# Designing a minibinder against an acyl dehydratase

The target was an acyl dehydratase from Actinomycetes, with the sequence: MSGRLAALAEGDHIVTQTFALNRESLVRYAGASGDLNPIHYRDDVAKSVGLEGVLAHGMLTMGLAIGPLAEWLEGAGHITSYQVRFTKPVYVPSRGSVEVTVAASVSKRDVPEAGQVTVALSVTIGDGVTVLGKAFAVVSPA

The starting design was a 64-residue minibinder: VDAFRALDTAAWKFTVEYDGKTVEFVVPVEDLDIGPDPADAAAANGAKATVKIERVRRRRRRRR

Here is the predicted structure of the unmutated complex.
Amino acid sequence: MSGRLAALAEGDHIVTQTFALNRESLVRYAGASGDLNPIHYRDDVAKSVGLEGVLAHGMLTMGLAIGPLAEWLEGAGHITSYQVRFTKPVYVPSRGSVEVTVAASVSKRDVPEAGQVTVALSVTIGDGVTVLGKAFAVVSPA
Amino acid sequence: VDAFRALDTAAWKFTVEYDGKTVEFVVPVEDLDIGPDPADAAAANGAKATVKIERVRRRRRRRR
Repeated sequence: MSGRLAALAEGDHIVTQTFALNRESLVRYAGASGDLNPIHYRDDVAKSVGLEGVLAHGMLTMGLAIGPLAEWLEGAGHITSYQVRFTKPVYVPSRGSVEVTVAASVSKRDVPEAGQVTVALSVTIGDGVTVLGKAFAVVSPA
Repeated sequence: VDAFRALDTAAWKFTVEYDGKTVEFVVPVEDLDIGPDPADAAAANGAKATVKIERVRRRRRRRR
């Protein structure tokens, strides 16, 4: 297991996964998190503050984005820090879904410290629109 | 929230930047409730929010 981290080189692809979010996804997350802000379930409230409509919770998207890397690691390493910049809303249609694509790749080895790997996360919707900017996770060996 | 629990740590330190402010707080994994979502205010005001989380190690005692 530690070998798969050691085998990574800068620029290597680690994992890609796509998630489908719909209005029911947001209801489930609201219940689990306690974040009942109505911009996540009332289009009229979201529009009243200048948004296009109901959007996904930012923290839901941040959690989805780290999942594939965490699963890929399985015990070979652990995430010691993780950051995102929320750059664009993820609007969720009243019918159907929006697909969020997460891709993890190696940004740097031995950064910030020897033995660690800094992983870049690409988090996009639609035709490649980035919704989380500057998304990085630092992985330490087990 | 659920993905953060999967990150195999006892607590996380949050650093949230929004509207020229920086707020830091530590959340034990069993109590993951971070309050208002920083992305909500950012989206409504056309601003951007940055959230960083870092693993916090609990001090270990012999035989714990």

All structures and effects on binding described here were computed, and none was tested by experiment.

## The binder's helix and loops

The first candidate, D40I in the binder's helix, ranked level with the starting design, which remained the reference. Neither could be placed reliably on the target, so exchanging an acid for a hydrophobic residue revealed little about this position.

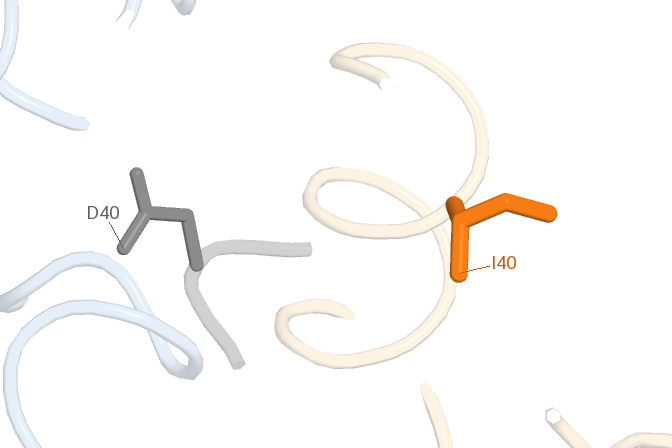
D40I with the old binder laid onto the new pose, the old side chain in gray and the new in orange; target residues, blue in the close-ups, lie too far away to appear. Dashes in these pictures mark polar contacts in a single prediction; a bond that most other predictions lack is treated as absent in the text.

G46L+V56L, two changes in the binder's loops, scored below the reference and were dropped. The binding mode was uncertain with or without the leucines, leaving no contacts to explain the decline.

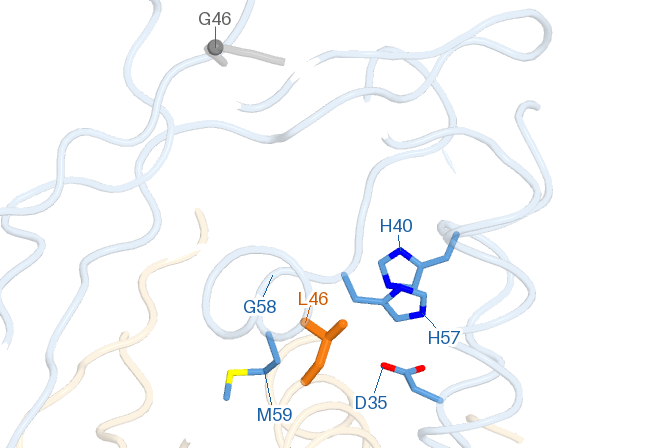
G46L near target D35, H40, H57, G58 and M59, with the old binder laid onto the new pose.

With V1Y+A3P+A6K in the binder's N-terminal loop, predicted affinity rose, and this candidate became the reference. A defined pose emerged where there had been none. Binder Y1 lay against target R28, Y29 and L60, while P3 nestled among target Y29, L60, G63 and L64. Binder K6 touched target G67 and formed a salt bridge with E71. Two rings on a largely nonpolar helical surface, with a charge pair alongside, plausibly anchored the loop, although no single change could be credited.

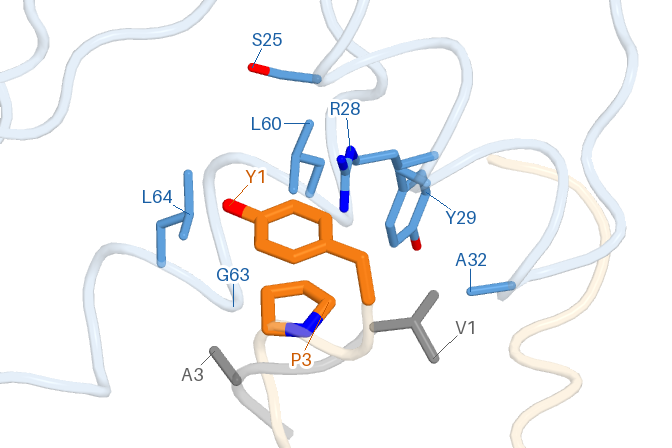
V1Y+A3P beside target R28, Y29, L60, G63 and L64, with the old binder laid onto the new pose.

## The surface around target M59

D37L+A39P, at the start of the binder's helix, ranked far worse and left the pose uncertain. Binder D37 had rested on target M59 and hydrogen-bonded to the backbone of G58 and M59, despite the like charge of target D35 nearby. Binder A39 had touched target F86. Leucine cannot make side-chain hydrogen bonds and proline constrains the backbone, so either could have been responsible.

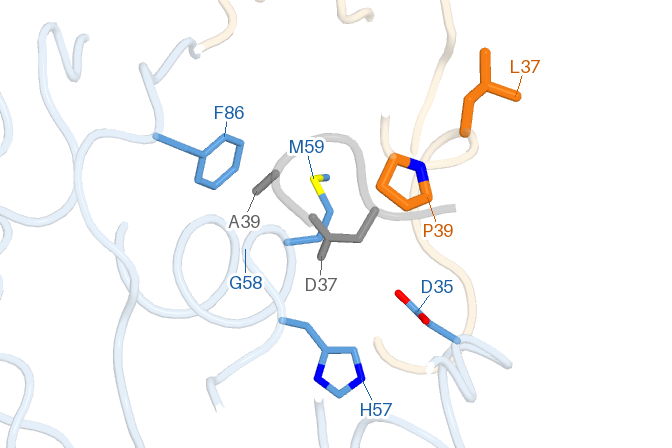
D37L+A39P laid onto the earlier pose, near target D35, H57, G58, M59 and F86.

The calculation strongly disfavored F4V in the N-terminal loop. Binder F4 had covered target M59, M62 and G63, whereas the valine variant had no dependable placement. Flexible methionines and a glycine offer a good bed for an aromatic ring, and valine was probably too small to fill it.

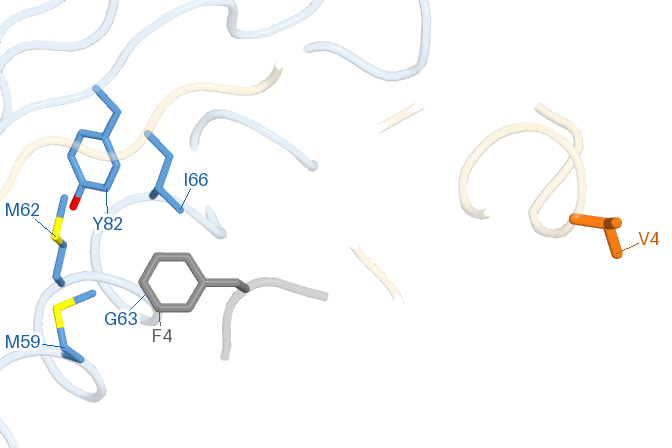
F4V laid onto the earlier pose, facing target M59, M62, G63, I66 and Y82.

For D40H, predicted affinity was lower than for the reference. The histidine kept the aspartate's contact with target I39 but lost its hydrogen bond to target H40. That bond was apparently worth more than relief from the nearby negative charge of target D35.

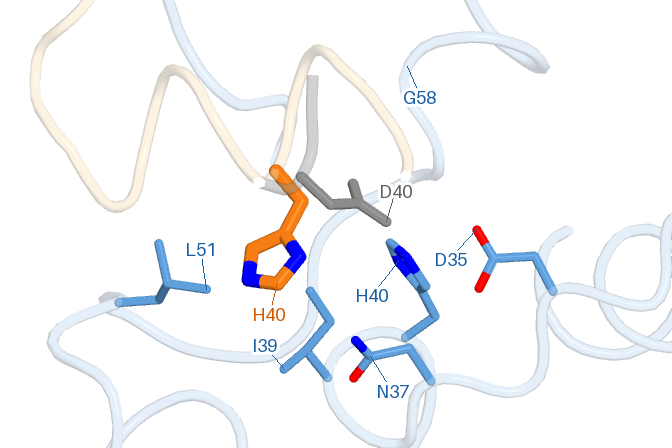
D40H among target D35, N37, I39 and H40.

P3F+K52H scored far below the reference, and the pose became unreliable. Binder P3 had fitted against target Y29, L60, G63 and L64, and K52, on the binder's third strand, had lain along target Q83. Phenylalanine may have been too bulky for the proline's site, but its effect could not be separated from that of the histidine.

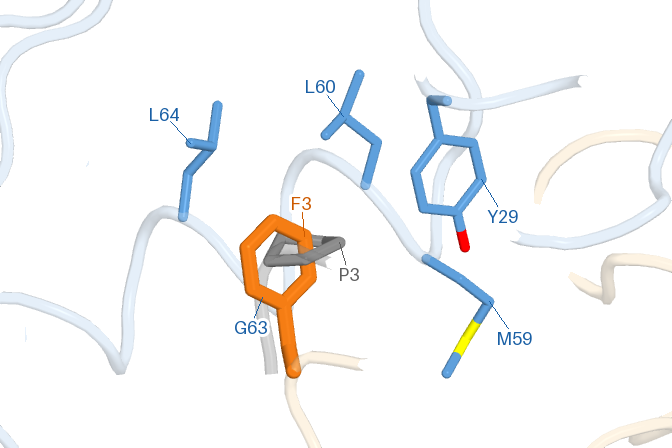
P3F beside target Y29, M59, L60, G63 and L64.

## The paired strands and neighboring contacts

I53V, in the binder's third strand, ranked worse. The isoleucine had contacted target M62 and Y82 while its backbone hydrogen-bonded to that of Y82; with valine, no pose could be trusted. Valine suits strands well, so its shorter reach seemed the likelier cause.

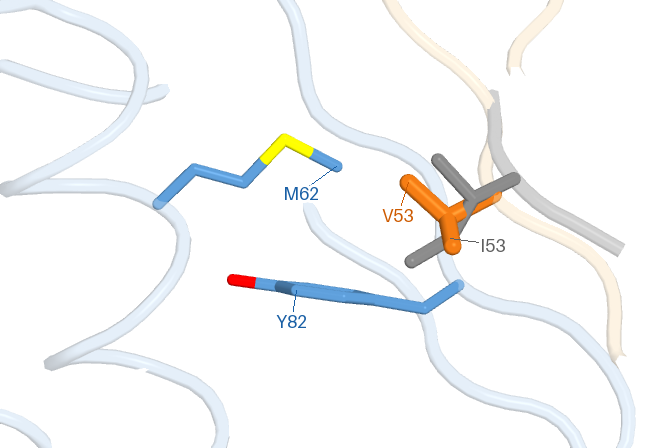
I53V next to target M62 and Y82.

A44V+I53L was favored by the calculation and was carried forward as the reference. In the binder's helix, A44 had only grazed target V49, whereas valine engaged both V49 and L51. Binder L53 kept the contact with target M62 and the backbone bond to Y82, but no longer packed against Y82. The added hydrophobic contact at position 44 could explain the gain, though neither change was tested alone.

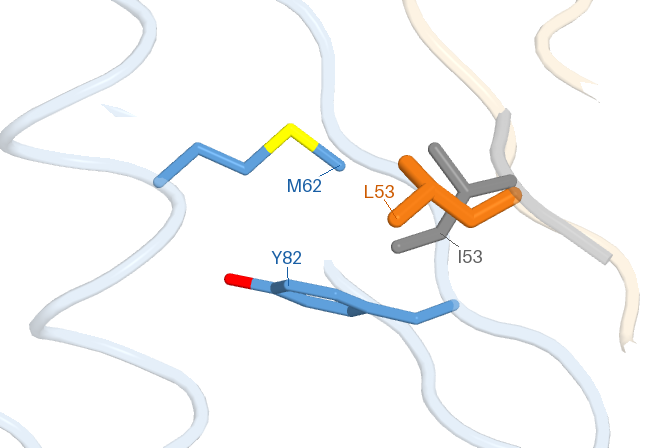
I53L next to target M62 and Y82.

Predicted affinity fell sharply with P3Y. Unlike the proline, which sat against target Y29, L60, G63 and L64, the tyrosine made no stable contact. Binder Y1 also lost target R28 and L60, and binder K6 lost target G67. Together with the earlier phenylalanine variant, this suggested that a large ring here dislodges the N-terminal loop, which a compact, rigid proline holds in place.

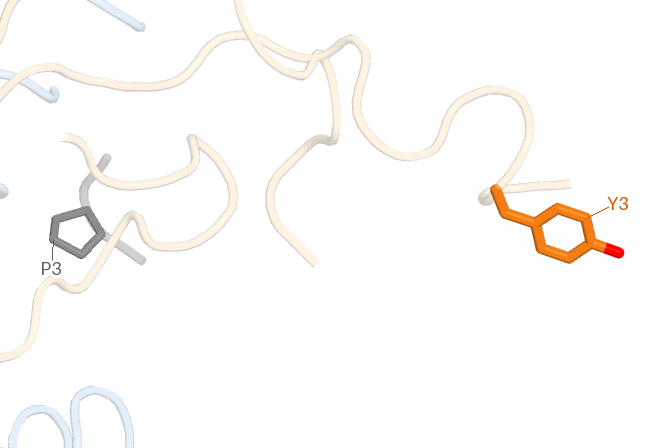
P3Y with the old binder laid onto the new pose and no target residue near enough to be drawn.

D37L+A39P, applied this time to the reference carrying V44 and L53, again ranked far worse. With the pose no longer well defined, the binder's hydrogen bonds to the target backbone at G58 and M59 and its A39 contact with target F86 could not be recovered. The intervening gain evidently did not compensate.

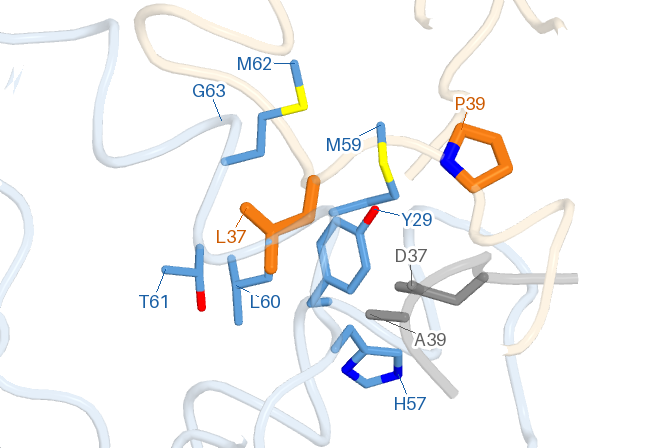
D37L+A39P laid onto the earlier pose, near target Y29, H57, M59, L60 and M62.

V44D+V51T scored far below the reference and had no credible pose. Binder V44 had met target V49 and L51. Binder V51, in the third strand, had contacted target M59, M62 and F86, with a backbone hydrogen bond to V84. Both changes put polar groups against hydrophobic surfaces, where shedding water was probably costly, but their shares of the loss were unresolved.

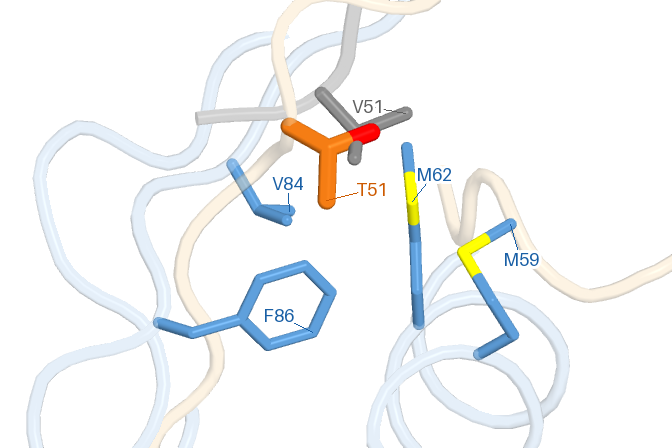
V51T laid onto the earlier pose, among target M59, M62, V84 and F86.

## The margins of the interface

With D8Y+A43L, predicted affinity was lower. Binder D8, in the N-terminal loop, had brushed target H78, and the tyrosine found no lasting partner. In the helix, A43 had lightly touched target L51, L55 and P89, while leucine packed against K88 and P89. Elsewhere, binder K6 moved from target G67 to A70, Y1 lost target R28, and L7 lost target I66. Disturbance of the loop may have outweighed the new packing.

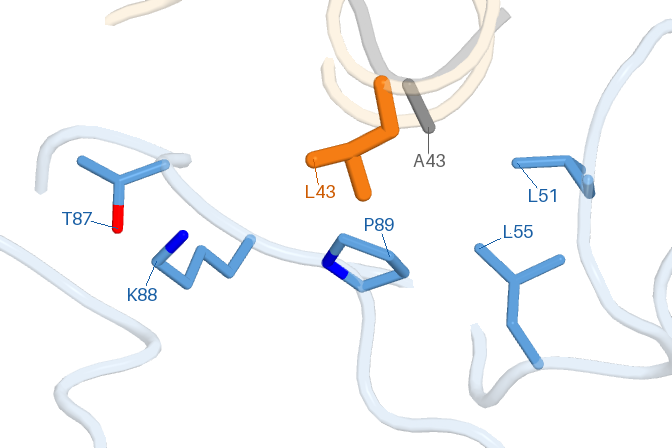
A43L near target L51, L55, T87, K88 and P89.

The calculation disfavored T9P+W12Y+L32G. Binder loop positions 9 and 32 had no persistent target contact before or after. On the first strand, binder W12 had covered target I79 and T80, but the smaller tyrosine scarcely reached I79. Binder L53 also shifted from target M62 to Y82. Reduced aromatic coverage was a plausible cause, although the proline and glycine could have altered the binder's fold.

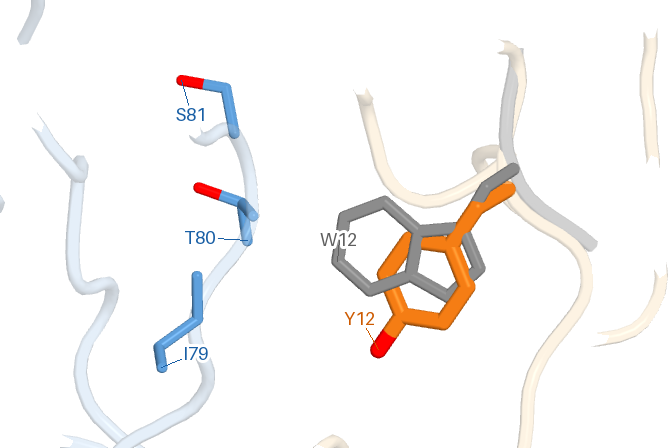
W12Y beside target I79, T80 and S81.

R55L, in the third strand, scored above the reference and replaced it. Leucine retained the arginine's packing and backbone hydrogen bond with target T80, but gave up its contact with target H78. The contacts did not explain the improvement; a less flexible, uncharged side chain may simply have been easier to accommodate.

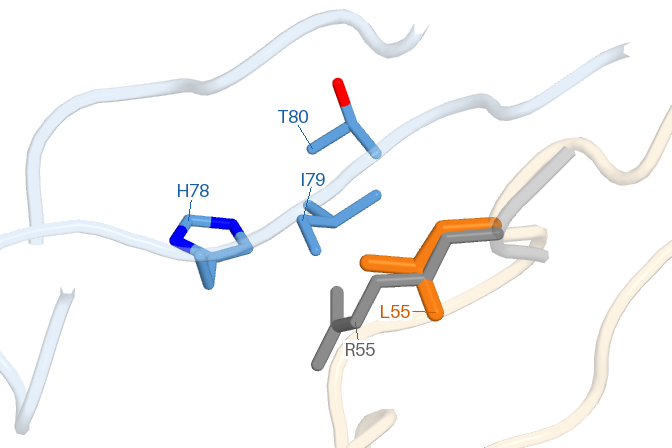
R55L alongside target H78, I79 and T80.

Predicted affinity dropped steeply with P38R, and the pose became uncertain. Binder P38 had made only slight contact with target M59 and F86. The proline may have mattered for starting the helix and positioning D37, or the long, charged arginine may have fitted poorly beside these nonpolar residues.

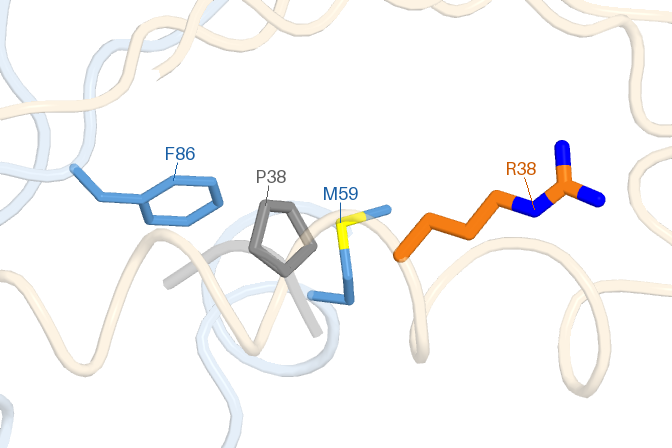
P38R laid onto the earlier pose, near target M59 and F86.

## What the target asks of a binder

The best design carried V1Y+A3P+A6K+A44V+I53L+R55L. It ranked far better than the start and had a confidently predicted interface.

Its sequence was: YDPFRKLDTAAWKFTVEYDGKTVEFVVPVEDLDIGPDPADAAAVNGAKATVKLELVRRRRRRRR

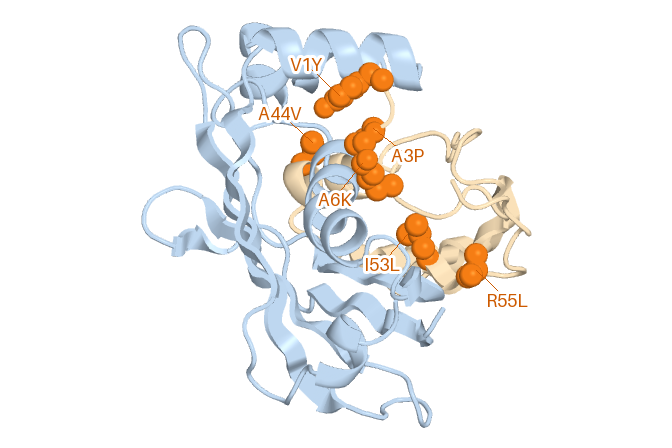
The final complex, with the target in pale blue, the binder in pale orange and the side chains that differ from the start as orange spheres.

On the target's helical face, the predictions favored a compact proline at binder position 3 and a large aromatic residue at position 4, over target M59, M62 and G63. Binder Y1 against target Y29 and L60, and K6 paired with target E71, accompanied them but were never tested individually.

Along the target's strand, binder residues 49, 51, 53 and 55 made backbone bonds to target F86, V84, Y82 and T80, respectively. The preferred designs had valine at 51, leucine or isoleucine at 53 and leucine at 55. They also had valine at 44 against target V49 and L51, and tryptophan at 12 over target I79 and T80. At the start of the binder's helix, the predictions favored keeping P38 and the hydrogen-bonding aspartates at 37 and 40, even near target D35.

The calculations argued against a bulky ring at position 3, a smaller side chain at 4 or 53, arginine at 38 and histidine at 40. They also disfavored polar residues at 44 and 51, and leucine at 37 with proline at 39, although each of these pairs was only tested together.